# Fitting a minibinder to a Lacticaseibacillus exonuclease

How do you cover a greasy patch that is hemmed in by charges? At this site, exposed phenylalanine, leucine and isoleucine side chains sit among lysine, arginine and aspartate, with polar loops nearby. A binder has to bury the nonpolar surface without stranding the polar groups around it.

The target is a Lacticaseibacillus 3'-5' exonuclease related to the epsilon subunit of DNA polymerase III, possibly a single domain of the full protein.

Target sequence: MKEYVIMDTEFNSTSNRAIQISAVRIRDGLHIADQFNRFIPSPDKFDQLHIIRTSNMRYSDYLALPSLQQTVRDYVAWMRTTIDIVGWSIEGDAGRIRETFKKGSHGIPKNWKFIDIADIVEKRYSFNATPPLQGLANVLGIPVNRTHNALDDCLRTFGVIKALESRDGKLF

Starting 67-residue minibinder: MKLLRRLYRKAKKIMPPDKFEEVKEIFNFVVKEQDEEVIKLMEESLIKIGKLYASGQGDKVKFYKRK

Backbone model:
Amino acid sequence: MKEYVIMDTEFNSTSNRAIQISAVRIRDGLHIADQFNRFIPSPDKFDQLHIIRTSNMRYSDYLALPSLQQTVRDYVAWMRTTIDIVGWSIEGDAGRIRETFKKGSHGIPKNWKFIDIADIVEKRYSFNATPPLQGLANVLGIPVNRTHNALDDCLRTFGVIKALESRDGKLF
Amino acid sequence: MKLLRRLYRKAKKIMPPDKFEEVKEIFNFVVKEQDEEVIKLMEESLIKIGKLYASGQGDKVKFYKRK
């Protein structure tokens, strides 16, 4: 695959909308060409605390975050011509993207393809169940970042893909 | 800060330990940063958590899953 995006979202257990959308564009299967990383303001105070702590932003920076609607428009623009969206157990993130776009009154581009790299890895290596991303990354020696958020998970997913493809050839 | 600590102790008593770990992490951050607006957010969040557990709606308390 010549160009694809690795995407991940942060969301809470009681909501179907994202509070963070992160993505990295992978070119030639080799490197990150650019990144998208946005926190989305929420009326829920605990979401606000989570966002502030995770990003280490000041409260004033939180108040200046673009709206959900603007973030959705910006994400579509950032995708440009890339249509392949890869993620670890991506069904949950795809659902959160659909709900977030609905709340932003924006259609999902019909040509976007959601690819579950965890399912591909499970089948390729005959796992009995989908391996947790963090566990497989640790076994492969991929560094754990100190900041926990969706961007870190995008980078971790890319690290896993690179390590496995370096050993065993293209996964998709 | 006295109200925040009282609310924190109440949350510790009423929440399942695994869900309380997220509250603990956020509380430690809030205490370290000492930002008045962030303290207010934490106080309001803990009050809401307390009300949800008191009304039998503890299953509606938010948490953030890892992959």

The binder meets the target through its second and third helices and its C-terminal tail. All structures and binding effects here are computed, with nothing measured in the lab. Each step mutates the best design so far, called the parent.

## 1. What does Y64Q do to the tail?

The binder's Tyr64 nestles among target Phe11, Asn12, Ile19, Phe46 and His50 and hydrogen-bonds to Asp47. With glutamine there, predicted affinity is about the same, so the parent stays. Gln64 hydrogen-bonds to the target backbone at Thr9 and Phe11, which may make up for the lost ring contacts.

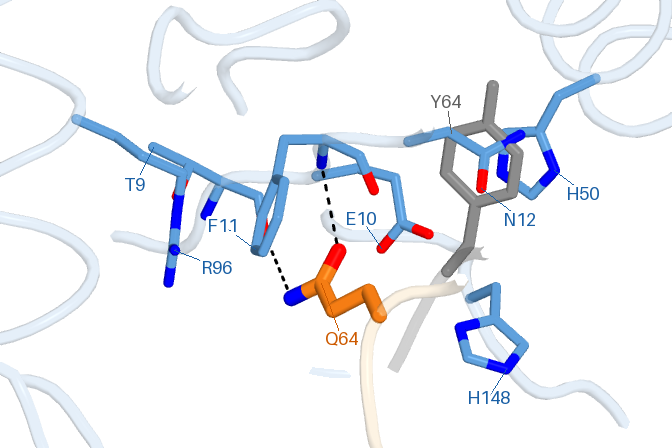
Y64Q, with the old side chain in gray, the new one in orange, and target residues including Thr9, Glu10 and Phe11 in blue. Only one of the repeated predictions is pictured each time, with dashes for its possible hydrogen bonds; the text counts only contacts that most of the models share.

## 2. How does F29Y + E37R fare?

Phe29, on binder helix 2, rests against target Ile52 and Arg53, while Glu37 on helix 3 touches target Tyr59. The pair comes out behind in the prediction and is dropped. Both new side chains keep those partners, but the salt bridge from binder Lys48 to target Asp44 disappears. The charge reversal may be costly, though the two mutations cannot be separated here.

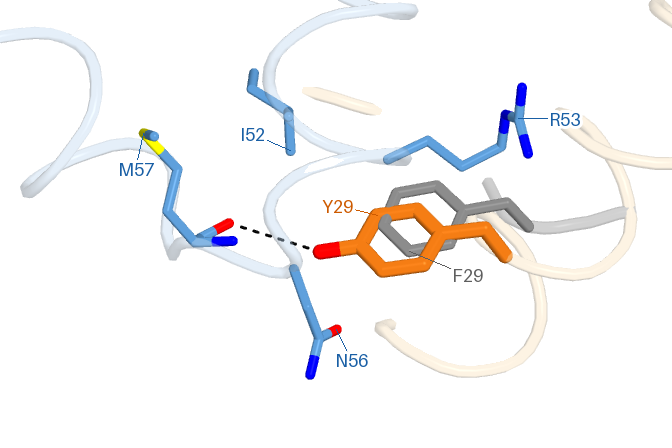
F29Y beside target Ile52, Arg53, Asn56 and Met57.

## 3. What follows from R66H?

In the binder's tail, Arg66 lies against target His148 and hydrogen-bonds to it. The mutation is predicted to be harmless, but with no gain it is not kept. His66 makes both contacts too, suggesting that a long, positively charged side chain is optional here.

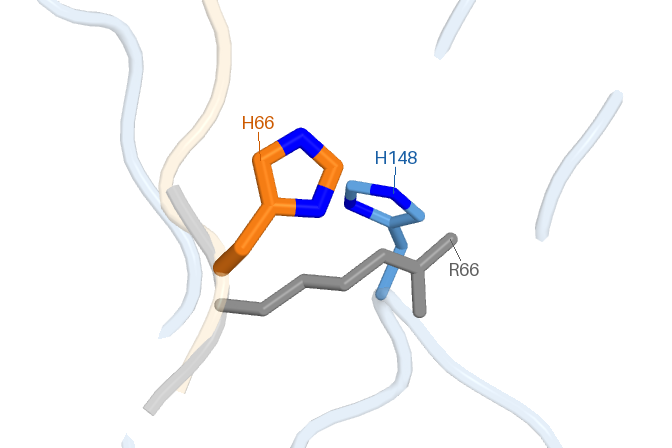
R66H next to target His148.

## 4. What happens when F29I replaces a ring with a branched chain?

Binder Phe29 covers target Ile52 and Arg53. With isoleucine, the design is far less likely to bind, by the model, and is discarded. No reliable bound arrangement emerges, so there are no new contacts to inspect. Isoleucine may lack the reach and flat face that let a ring span both target residues.

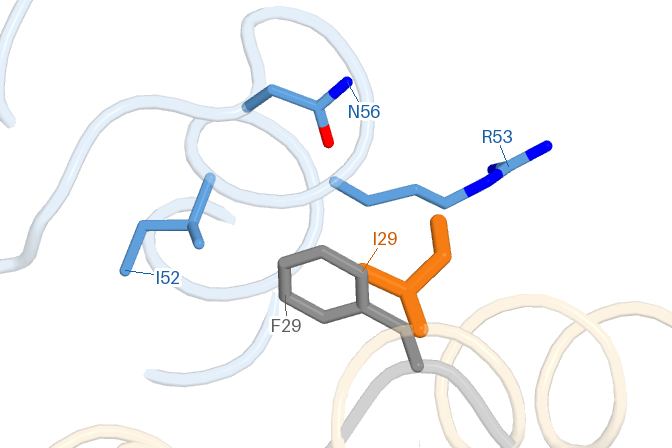
F29I with target Ile52, Arg53 and Asn56.

## 5. How does helix 3 respond to S45W?

The binder's small Ser45 touches target Phe46. Predicted affinity holds level with tryptophan, and serine stays. Trp45 spreads across target Lys45, Phe46 and Leu49, but binder Lys48 loses its salt bridge to target Asp44. The gain and the loss may cancel.

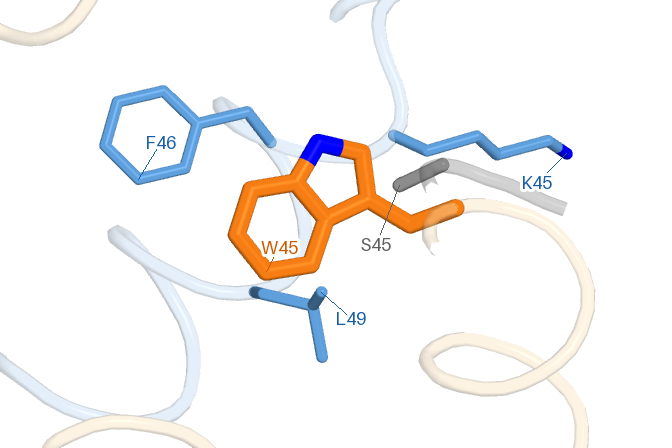
S45W among target Lys45, Phe46 and Leu49.

## 6. Does K65Y change the picture?

Lys65 in the binder's tail only grazes target Glu10. The variant comes out even in the prediction and is set aside. Tyr65 merely brushes target His148, so neither side chain seems engaged enough to matter.

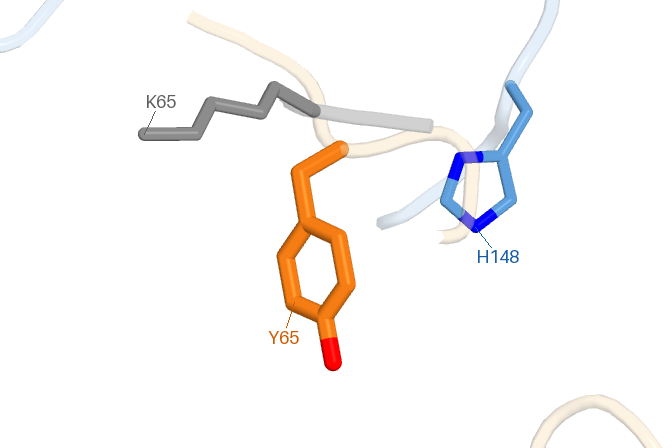
K65Y near target His148.

## 7. What does a negative charge from I26D do?

Ile26 on binder helix 2 contacts target Phe46, Leu49 and Arg53. Aspartate is predicted to be harmless, with no advantage, so the parent stands. Asp26 gives up Phe46, still touches the other two and forms a salt bridge with Arg53. This position apparently straddles the edge of the greasy patch, where a polar interaction can stand in for a nonpolar one.

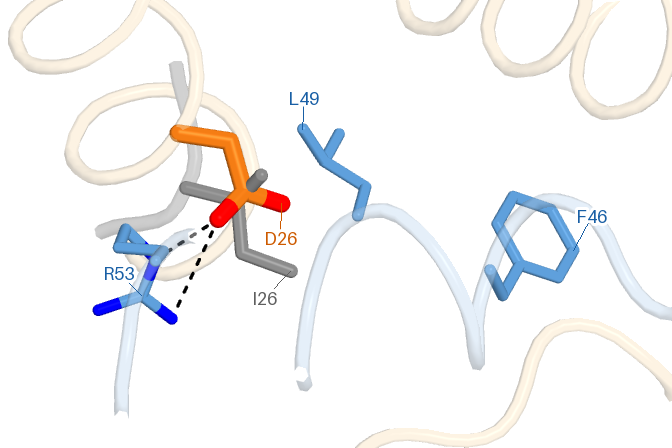
I26D facing target Phe46, Leu49 and Arg53.

## 8. How does S45N compare with the parent?

Binder Ser45, which touches target Phe46, now becomes an amide. Predicted affinity hardly moves, and the mutation is not adopted. Asn45 hydrogen-bonds to the backbone of target Lys45 and Phe46. As with tryptophan, binder Lys48 loses its salt bridge to target Asp44, possibly offsetting the new bonds.

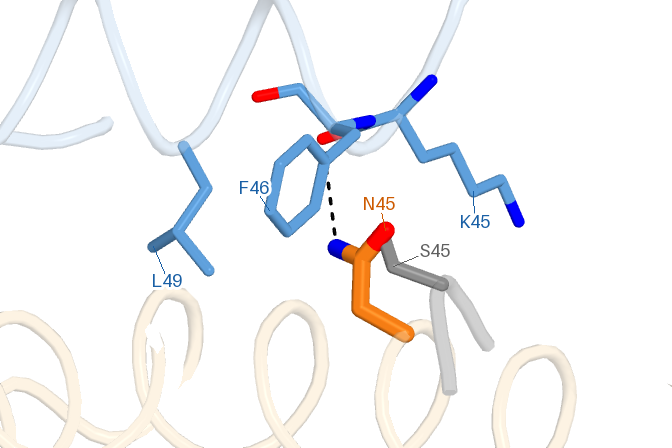
S45N alongside target Lys45, Phe46 and Leu49.

## 9. What is the effect of D59E?

Asp59 sits in a binder loop and has no lasting contact with the target. By the model, the variant is about as likely to bind as the parent, which is retained. Glu59 finds no steady partner either and carries the same charge, which probably explains the tie.

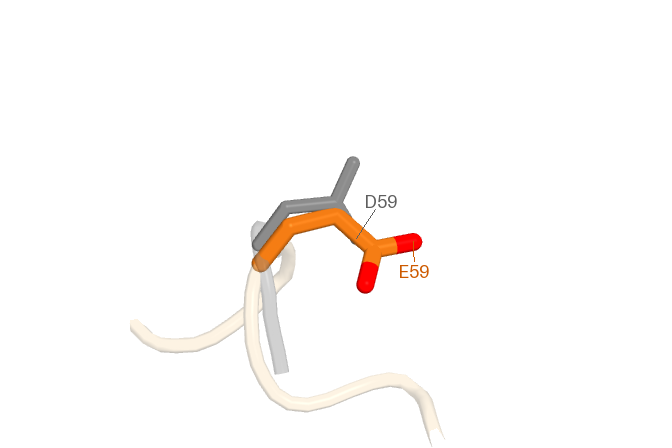
D59E, with no target residue close enough to be drawn.

## 10. What comes of V38L + F63Y?

Val38 on binder helix 3 touches target Ile52, and the tail's Phe63 pairs backbone to backbone with target Ser13. Predicted affinity increases, making this the new parent.

Leu38 reaches target Tyr59 as well as Ile52, while Tyr63 preserves the bonds to Ser13. Elsewhere, binder Glu22 meets target Phe46, and the contact with target Phe11 passes from binder Tyr64 to Lys65. Leucine's longer nonpolar reach is a plausible cause, but neither mutation is tested alone.

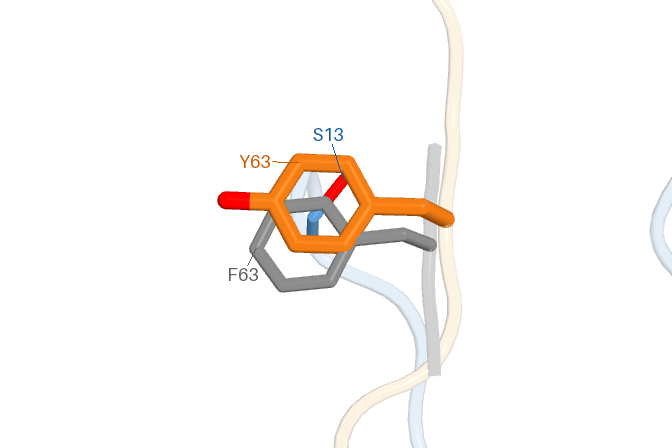
F63Y beside target Ser13.

## 11. Where does M42V + V61S lead?

Binder Met42, on helix 3, leans on target Leu49, and Val61 in the tail lightly brushes target Ser13. This variant falls far behind in the prediction and is rejected. The model cannot settle on a complex. Valine is shorter than methionine and less suited to helices, while serine might loosen the tail, so either could be responsible.

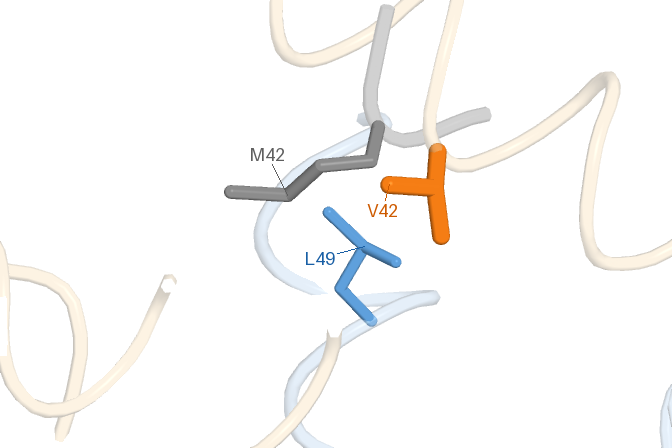
M42V with target Leu49.

## 12. How does helix 2 take to I26N + F29Y?

In the current parent, binder Ile26 touches target Phe46 and Leu49, and binder Phe29 touches target Ile52 and Arg53. The combination is predicted to be helpful, and both mutations carry forward.

Asn26 hydrogen-bonds to target Arg53. Tyr29 leaves Ile52 but stays against Arg53 and hydrogen-bonds to target Asn56. Binder Glu25 and Ile49 also gain contacts, with target Arg53 and Phe46 respectively. The polar rim seems better satisfied while Phe46 remains covered. F29Y was also in the losing pair of step 2, so the accompanying residues appear to matter.

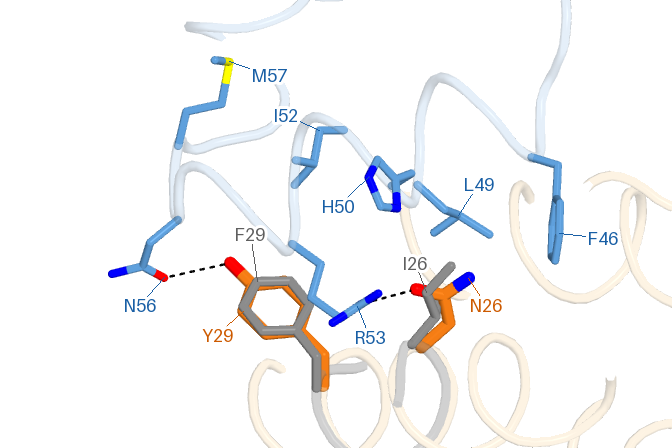
I26N + F29Y with target residues including Leu49, Ile52, Arg53 and Asn56.

## 13. What does E25K + N26I do around target Arg53?

Binder Glu25 lies against this arginine, and binder Asn26 hydrogen-bonds to it. Predicted affinity decreases when both are replaced, so the parent holds. Ile26 regains target Phe46 and Leu49 but cannot make the hydrogen bond, and Lys25 puts a positive charge beside Arg53. Repulsion and the missing bond may both contribute.

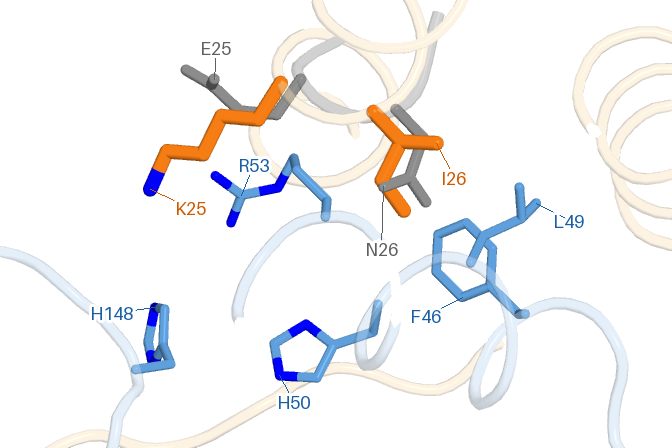
E25K + N26I with target residues including Phe46, Leu49 and Arg53.

## 14. How does V30M + E33D turn out?

On binder helix 2, Val30 makes only glancing contact with target Leu49, as does Glu33 with target Asn56. The pair is predicted to be very harmful and is abandoned. With no trustworthy complex, contacts cannot explain the drop. Methionine might crowd the interface, or aspartate might weaken the helix.

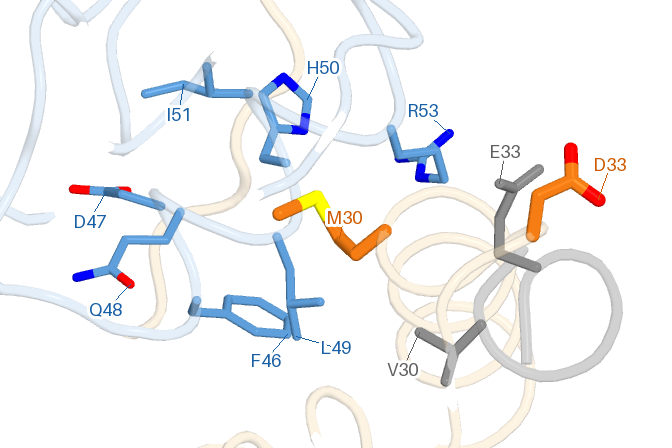
V30M + E33D overlaid on the parent's bound structure, near target residues including Leu49, His50 and Arg53.

## 15. What do the two rings of M42F + K67Y bring?

Binder Met42 touches target Leu49. The binder's terminal Lys67 forms salt bridges with target Asp8 and Asp93 and hydrogen-bonds to the backbone of Trp88. The variant is less likely to bind, by the model, and is not kept.

Phe42 still meets Leu49, but Tyr67 only skims the acidic pocket, and binder Leu38 and Leu41 lose target Tyr59. The missing salt bridges are a likely cost, though the bulkier Phe42 may share the blame.

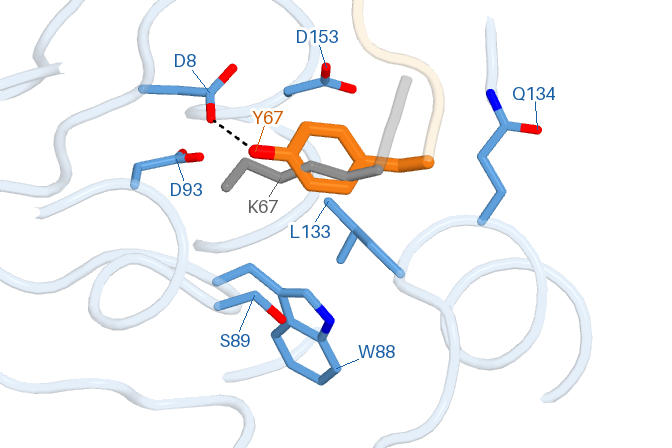
K67Y amid target residues including Asp8, Trp88 and Asp93.

## 16. What happens with N26F + D35L?

Binder Asn26 hydrogen-bonds to target Arg53, whereas Asp35, in a binder loop, has no regular partner on the target. Predicted affinity decreases sharply, and the parent remains. The model finds no convincing way to dock the variant. Phenylalanine cannot make that hydrogen bond and may be too large for a spot that accepts isoleucine, aspartate and asparagine. Leucine could also disturb the loop.

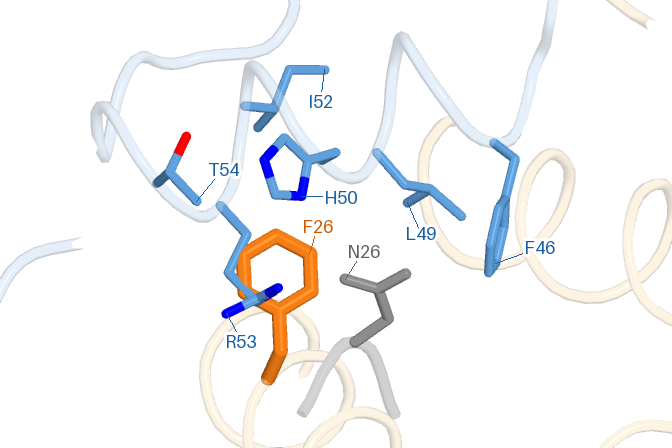
N26F overlaid on the parent's bound structure, near target residues including Phe46, Leu49 and Arg53.

## 17. What does S45N do in the current parent?

Binder Ser45 still touches target Phe46, as it did in step 8. This time asparagine comes out ahead in the prediction and is kept.

Asn45 again hydrogen-bonds to the backbone of target Lys45 and Phe46. Binder Asn26 now touches target Leu49, and binder Tyr29 regains target Ile52 and bonds to the backbone of Met57, although some contacts with target Phe46 and Tyr59 are lost. The same local bonds may pay off now because they help seat the remodelled helix 2.

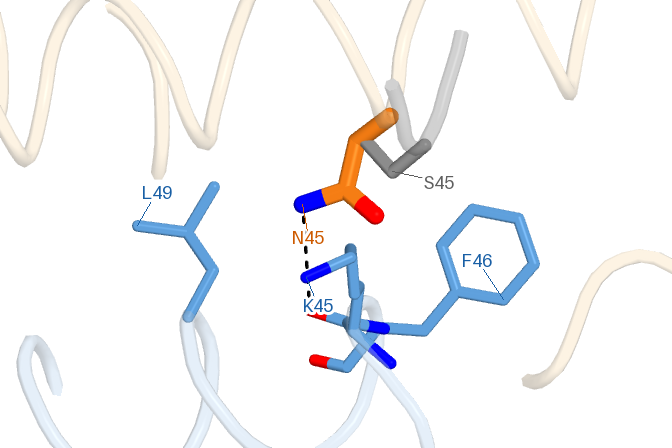
S45N against target Lys45, Phe46 and Leu49.

## The resulting design

The best design is the one from step 17, carrying I26N + F29Y + V38L + S45N + F63Y. It comes out far ahead of the start in the prediction, with a confidently modelled interface.

Final sequence: MKLLRRLYRKAKKIMPPDKFEEVKENFNYVVKEQDEELIKLMEENLIKIGKLYASGQGDKVKYYKRK

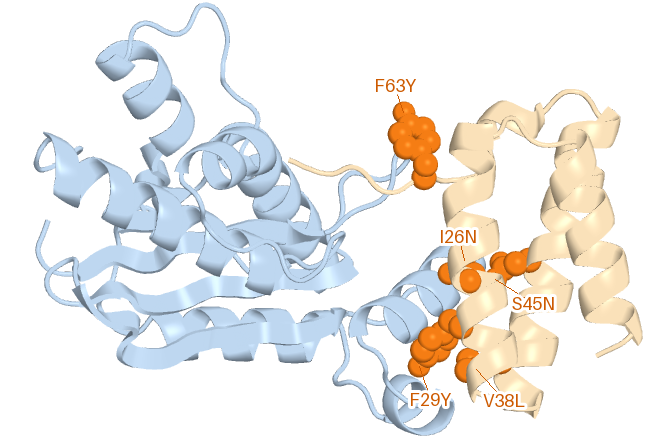
The final complex, with the target in pale blue, the binder in pale orange and side chains that differ from the start as orange spheres.

## What this target wants from a binder

The predictions favor a nonpolar center with well-matched polar edges. On binder helix 3, Leu38, Leu41, Met42 and Ile49 together cover target Phe46, Leu49, Ile52 and Tyr59. Binder Glu44 pairs with target Lys45, and an amide at binder position 45 grips the target backbone, a benefit that appears only after the other mutations are in place.

Around target Arg53, the model favors acidic and hydrogen-bonding partners, supplied by binder Glu22, Glu25 and Asn26. Binder position 29 appears to need a ring, and tyrosine adds bonds to target Asn56 and Met57.

In the tail, binder Tyr63 pairs with the backbone of target Ser13, while the binder's Lys62 meets target Asp44 and its Lys67 meets target Asp8 and Asp93. Binder positions 59, 64, 65 and 66 each tolerate the one substitution tried.

The clearest thing to avoid is isoleucine at binder position 29. Evidence from paired mutations, which is less certain, also argues against a positive charge at binder position 25, a bulky ring at 26, replacing Met42 and removing the charge at 67. Lightly contacting positions deserve care too, since V30M + E33D causes a large predicted loss.